The starting design was an 80-residue helical minibinder, modelled lying across the strands of a cupin domain-containing protein from a Chloroflexota bacterium.

Target: MVIKRGQHMSGERRPPQGNFTGEAEQRPLHEQPDAVGVRVSFVRFQPGARTHWHSHSGGQVLHVVEGDGLTQSEGGQIEQLAAGDTAVTVPGIRHWHGAASSGPMAHLAVTIGDLSWFDDALPEVP

Starting binder: LKEIEEAMKKALEAVKKAIEEKDPNVMEKVLEGLIPFAIVLDKRYKAPGTKEGDEYWELFLKYFPKMVELIKQAIELAKQ

Backbone model:
């Protein structure tokens, strides 16, 4: 049994892996190192920073802990996320997320499977 | 807290049932089942260095390995 205390959270802060349009930081919080690819992470976006379009082969649970976020699934509307909100992206669905232009946003993510990035242009946001 | 621990237990049972029944939506059930786990992490994040935050972390550590084992089974089912 591994106990991780609040002040002793594991994971080094580092530049995020993947395609982002602005400043963001990603910190892995927990990994299961076997073949299943379950990752638990904390991500912080500077105002207006967003991911590019991407998908997770096993899906993703994204939970906003601070600030105001934006997200969109392919074919859907841009949705706003507030602290405490949870977004579930089903397996294989392309999406993006990030911080609103008004301020930063931080979220937890539980991500399953392989990550794929796409070159499609991000929509303009208000 | 006791309510979130019950939510985590119910999530585990729901995923286990989906696996046993060979639910074609098993991965969606997994993702829904992870919501209380994300909430527990949020509560720990908001109470660092406190007894309350440590209790949430202990709940995560108690149940998350069980969920990961079910996730492995769900992934194998979804390949079929």
């Amino acid at each position: 049994m591994v106990i991780k205390r609040g002040q002793h959270m594991s994971g080094e802060r580092r530049p995020p892996q993947g395609n982002f349009t602005g400043e963001a930081e990603q910190r892995p919080l927990h990994e299961q190192p076997d073949a299943v690819g379950v990752r638990v992470s904390f991500v912080r976006f500077q105002p207006g920073a967003r991911t590019h379009w991407h998908s997770h082969s096993g899906g993703q649970v994204l939970h906003v802990v601070e600030g105001d976020g934006l997200t969109q699934s392919e074919g859907g509307q841009i949705e706003q996320l507030a602290a405490g909100d949870t977004a579930v992206t089903v397996p294989g669905i392309r999406h993006w997320h990030g911080a609103a232009s008004s301020g930063p946003m931080a979220h937890l993510a539980v991500t399953i499977g392989d990550l794929s990035w796409f070159d499609d242009a991000l929509p303009e946001v208000p | 807290l006791k309510e979130i621990e019950e939510a985590m237990k119910k999530a585990l049972e729901a995923v286990k049932k989906a696996i046993e029944e060979k639910d074609p939506n098993v991965m969606e059930k997994v993702l829904e089942g992870l919501i209380p786990f994300a909430i527990v992490l949020d509560k720990r994040y908001k109470a660092p260095g406190t007894k309350e935050g440590d209790e949430y972390w202990e709940l995560f550590l108690k149940y998350f390995p069980k969920m990961v084992e079910l996730i492995k089974q769900a992934i194998e089912l979804a390949k079929q």

From the binder's second helix, M27, L31, L34 and I35 covered a largely nonpolar surface that included target V61, V88, V110 and I112. Further along, binder D42, Y45 and K46 hydrogen-bonded to target H63, E66 and the V65 backbone, respectively. The third helix set F64 against target H30 and V40, and I71 against target V38 and I112.

All structures and effects here are computed predictions, and real binding may differ. Each mutant was made from the best design so far, called the parent.

## Mutant 1

M27L, L31Y and D42R made the modelled interaction much weaker, leaving no reliable placement. Binder L31 had fitted against target G59 to V61, V88 and P91, where tyrosine may be too bulky, and D42 had bonded to target H63. No single change could be blamed.

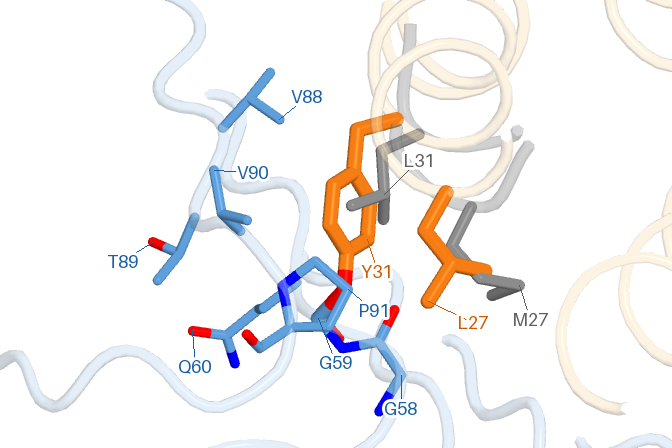
L31Y and M27L, with old side chains gray, new ones orange, and target residues including Q60, V88 and P91 blue. Throughout, dashed lines are the polar contacts of just the one model drawn; the text follows the consensus of the predictions, so the two can differ.

## Mutant 2

With L34F and K72L, the modelled interaction weakened sharply, and the binder's position became uncertain. Phenylalanine may have crowded the spot where binder L34 met target V110, while leucine could not replace K72's salt bridge to target D34.

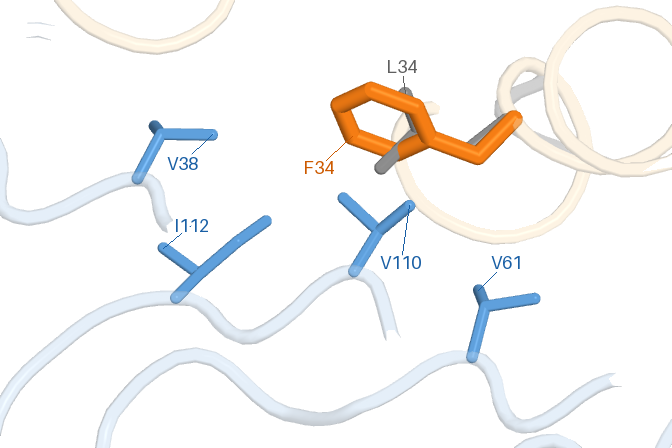
L34F, overlaid on the parent's pose, beside target V38, V61, V110 and I112.

## Mutant 3

M27T, V68N and I71L gave a far weaker modelled interaction and no dependable complex. Binder M27 and I71 had shared target I112, and V68 had touched target Q32. Disturbing these nonpolar side chains together may have loosened the fit.

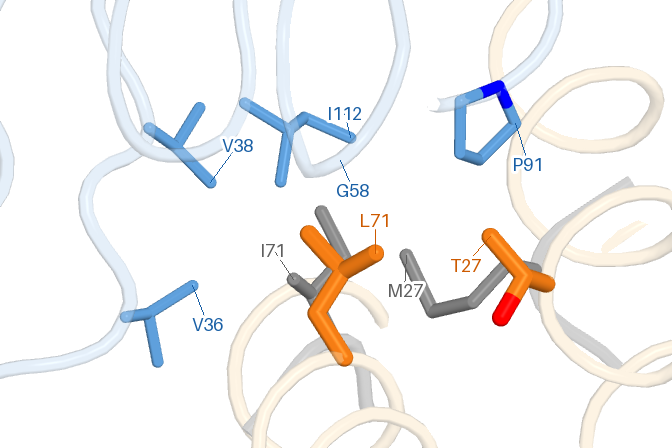
M27T and I71L near target V36, V38, G58, P91 and I112.

## Mutant 4

P48E and V68T strengthened the modelled interaction, and this mutant became the parent. In the binder's loop, E48 reached target G6, whereas proline had made no lasting contact. T68, similar in size to valine, stayed against target Q32. The loop contact may explain the gain, though neither change was tested alone.

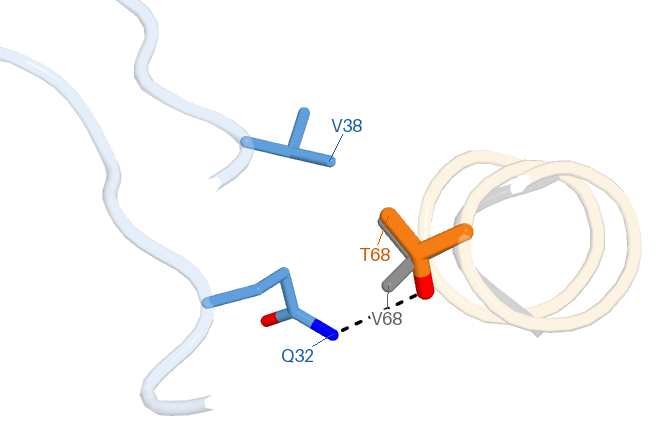
V68T beside target Q32 and V38.

## Mutant 5

After L34W, R44E and T68Q, the modelled interaction was much weaker. Binder W34 kept target V110 but lost V61, which leucine touched in this parent, suggesting that the large ring fitted poorly. E44 gave up arginine's hydrogen bond to the target K4 backbone, and Q68 traded packing against target Q32 for a bond to H30.

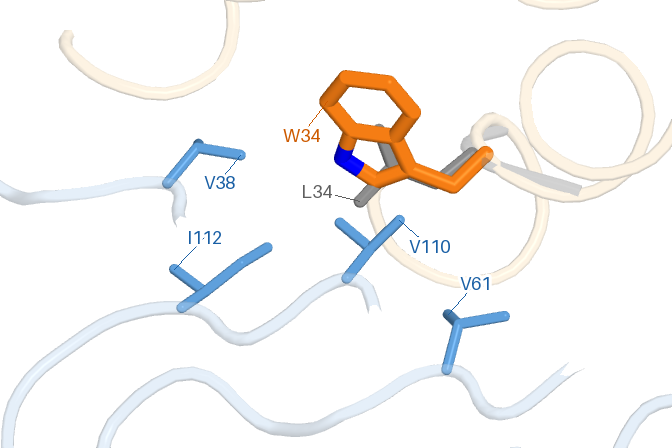
L34W among target V38, V61, V110 and I112.

## Mutant 6

M27F and L61A greatly weakened the modelled interaction, and no convincing arrangement emerged. A rigid ring may not have suited binder M27's place among target G58, P91 and I112. Alternatively, alanine may have been too short to replace L61 against target V2 and I3.

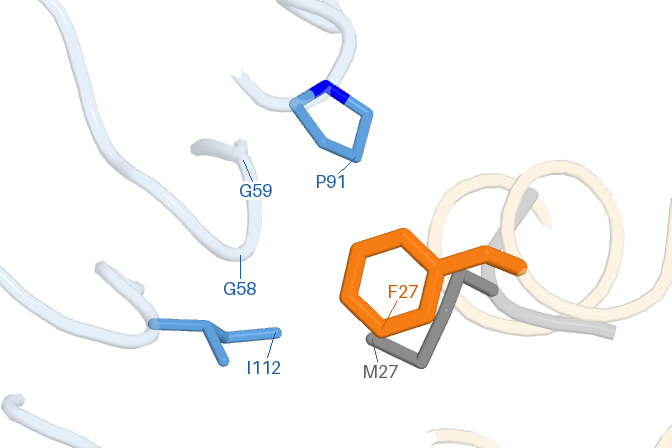
M27F near target G58, G59, P91 and I112.

## Mutant 7

E28N, R44Y and Q73E left the modelled interaction about the same, so the parent stayed. Binder Y44 bonded to the backbone of target G6 instead of K4 and leaned on target M9. Perhaps offsetting this, N28 only grazed target V90, and T68 left target Q32. Position 73 remained outside the interface.

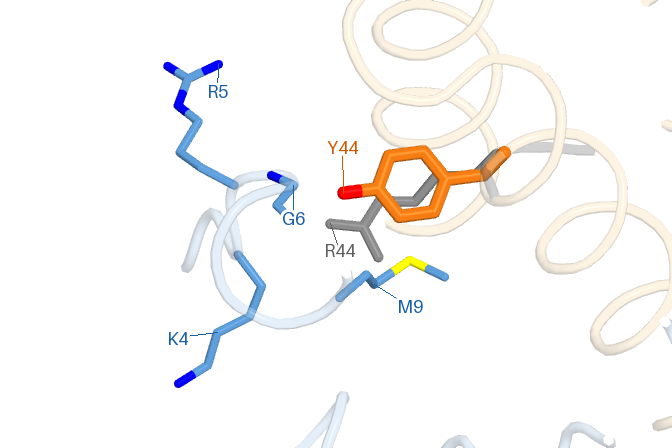
R44Y with target K4, R5, G6 and M9.

## Mutant 8

With A38L, K46R and I75Q, the modelled interaction grew stronger, and all three were carried forward. Binder A38 had reached only target H63, but leucine also met V61, L108, A109 and V110. Filling this hydrophobic patch was the likeliest benefit, since R46 merely kept the bond to the target V65 backbone and Q75 loosened contact with target V36.

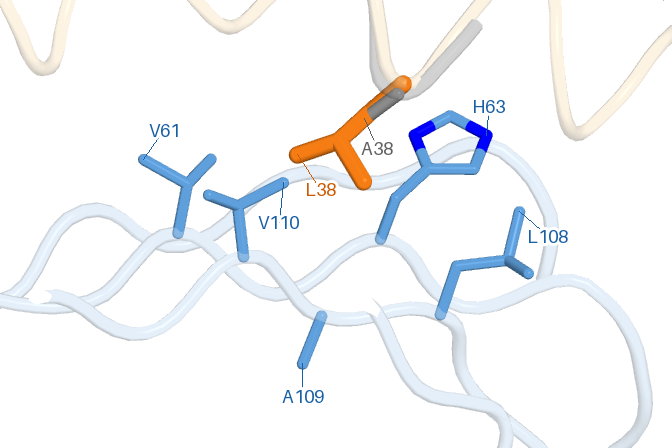
A38L among target V61, H63, L108, A109 and V110.

## Mutant 9

L1M, V40L and R44V produced a stronger modelled interaction and a new parent. Binder R44 had no stable contact by this stage, whereas valine settled against target H8 and M9. Binder L41 and Y45 also gained contact with M9, suggesting a small nonpolar cluster around that methionine. Binder positions 1 and 40 made no steady contact before or after.

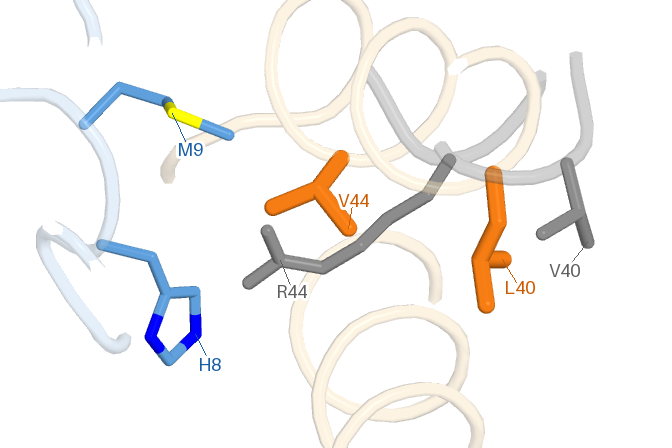
R44V and V40L, shown with target H8 and M9.

## Mutant 10

G49W and K72Y made little difference to the modelled interaction and were not kept. Where glycine had only brushed the target loop, binder W49 formed a backbone hydrogen bond with target G6 and rested on Q7. Y72 reached target V36, whereas lysine was by now unengaged. The contacts did not explain the lack of gain.

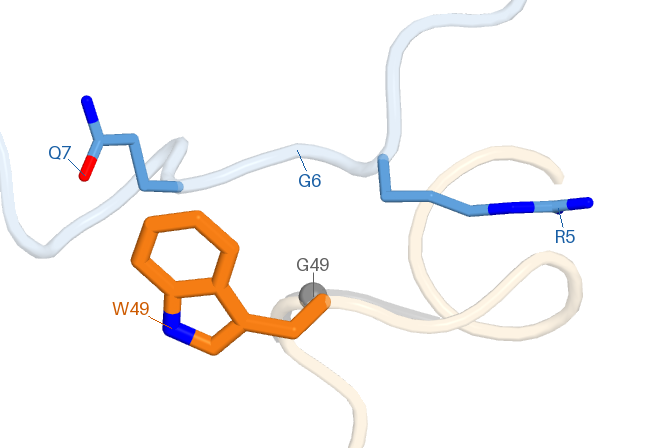
G49W beside target R5, G6 and Q7.

## Mutant 11

Under R46E and I71V, the modelled interaction held roughly steady, and the parent was retained. Binder E46 lost the hydrogen bond to the target V65 backbone, which therefore seemed dispensable. The smaller V71 still reached target V38 and I112.

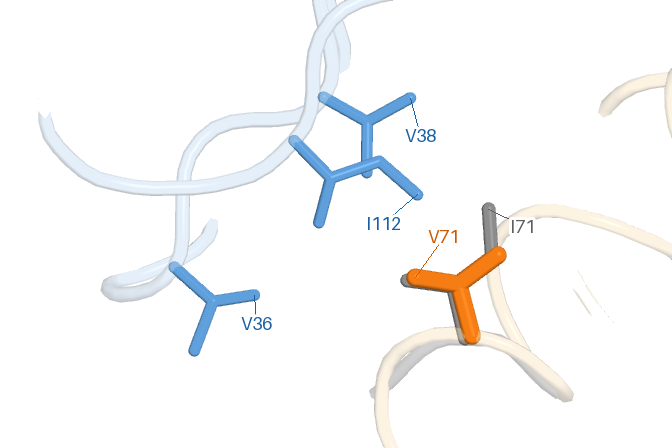
I71V with target V36, V38 and I112.

## Mutant 12

L38A, V44R and F64M weakened the modelled interaction. Binder A38 retained only target H63, R44 lost valine's packing against target H8 and M9, and M64 lost target V40 while just skimming H30 and V38. The two reversions supported the earlier reading of L38 and V44, although losing the aromatic ring may also have mattered.

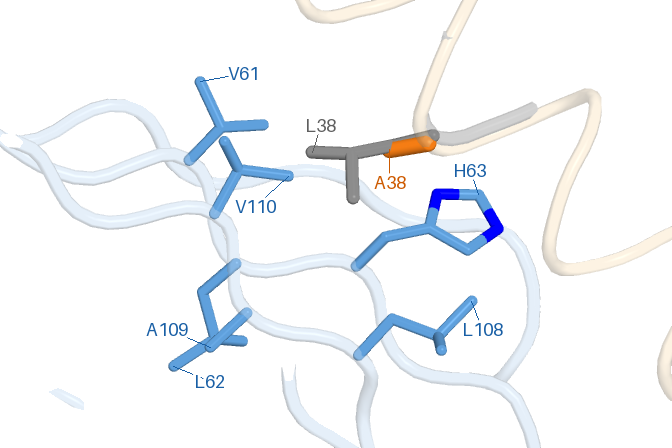
L38A near target V61 to H63 and L108 to V110.

## Mutant 13

Combining L34K, V44A and Y45F left the modelled interaction far weaker, with no trustworthy placement. Lysine brought a charge to where binder L34 had met target V61 and V110, probably a costly mismatch. Alanine offered less surface to target H8 and M9, and phenylalanine lacked tyrosine's hydroxyl for bonding to target E66.

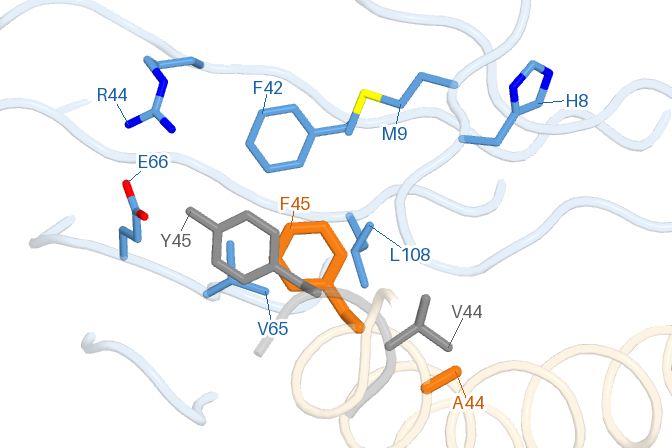
Y45F and V44A with target residues including H8, M9, F42, V65 and E66.

## Mutant 14

M27S and I39T left the modelled interaction essentially unchanged and were set aside. Binder S27 lost methionine's packing against target G58 and I112, and T39 lost a marginal contact with target H63. Methionine thus appeared unnecessary here, a caution against blaming its loss for the earlier results.

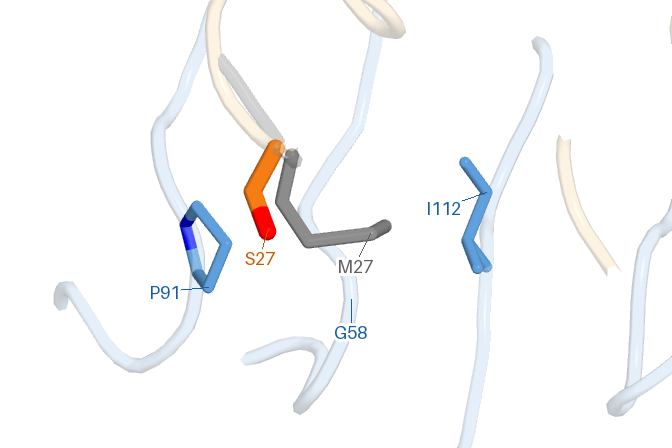
M27S near target G58, P91 and I112.

## Mutant 15

L31K, Y45P and I71A weakened the modelled interaction severely, and the binder could not be placed with confidence. Charge probably suited L31's site by target V61 and V88 poorly. Proline could have distorted the helix while removing Y45's contacts with target M9, F42, V65 and E66, and A71 may have fallen short of target V38 and I112.

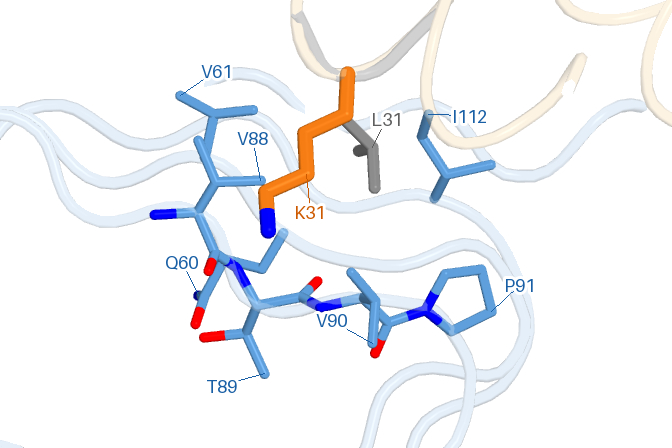
L31K, overlaid on the parent's pose, with target residues including Q60, V61, V88 and P91.

## Mutant 16

With E48G and Q75M, the modelled interaction was about as strong as before, and the parent stayed. Glycine gave up binder E48's hydrogen bonds to target H8, M9 and S10. M75 added target V36 and G58 to glutamine's contact with I112, so loss and gain may have cancelled.

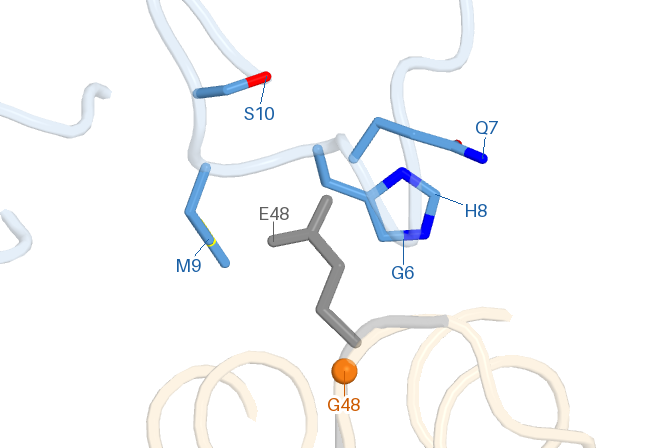
E48G alongside target G6 to S10.

## Mutant 17

D54A and K72N had no clear effect on the modelled interaction and were not adopted. Binder A54 lost aspartate's hydrogen bonds to target G6 and H8, while N72 gained bonds to the backbone of target D34 and V36. This may have been another even trade.

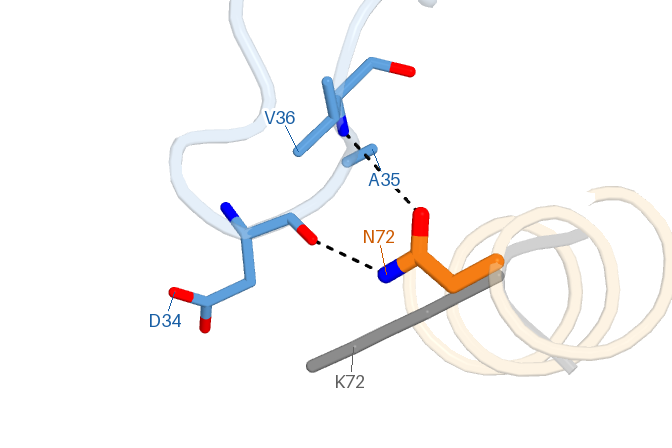
K72N beside target D34, A35 and V36.

## Mutant 18

G53L, D54N and F64S made the modelled interaction much weaker. Binder S64 touched target M1 instead of covering H30, V38 and V40, and L38 and L41 slipped from target L108. L53 pressed more closely on target H8, while N54 lost aspartate's bonds. Since mutant 17 had tolerated losing those bonds, removal of the ring was the likelier cause.

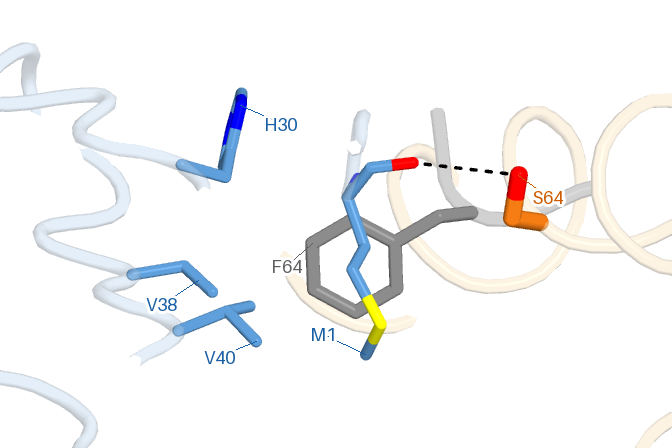
F64S with target M1, H30, V38 and V40.

## The resulting design

Mutant 9 was the best overall, with a far stronger modelled interaction than the start and a confidently predicted interface. It carried L1M, A38L, V40L, R44V, K46R, P48E, V68T and I75Q.

Final binder: MKEIEEAMKKALEAVKKAIEEKDPNVMEKVLEGLIPFLILLDKVYRAEGTKEGDEYWELFLKYFPKMTELIKQAQELAKQ

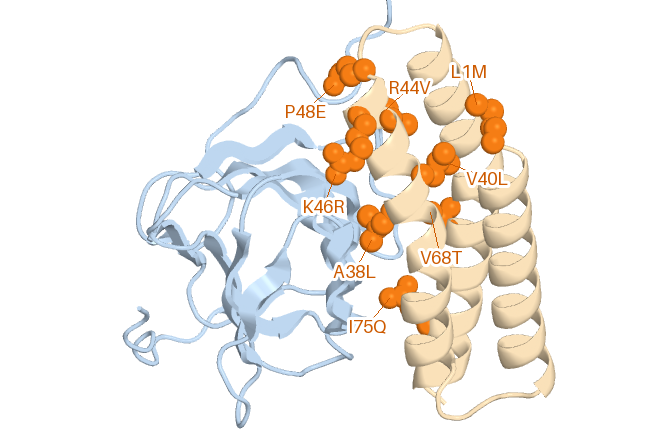
The final complex, with the target pale blue, the binder pale orange, and side chains that differ from the start as orange spheres.

The predictions favored a binder that covered the target's strands with well-fitted nonpolar side chains: leucines at 31, 34 and 38 around target V61 and V110, phenylalanine at 64 over target V38 and V40, and isoleucine or valine at 71. At the edge, they favored a compact nonpolar residue at binder 44 against target H8 and M9, with binder D42 and Y45 bonding to target H63 and E66. Hydrogen bonds from binder 46, 48 and 54 appeared more negotiable, as did packing from 27.

The predictions argued against aromatic or charged residues at binder 31 and 34, shrinking 38 or 64, and proline within the second helix. Because every mutant combined changes, each of these preferences remains an inference.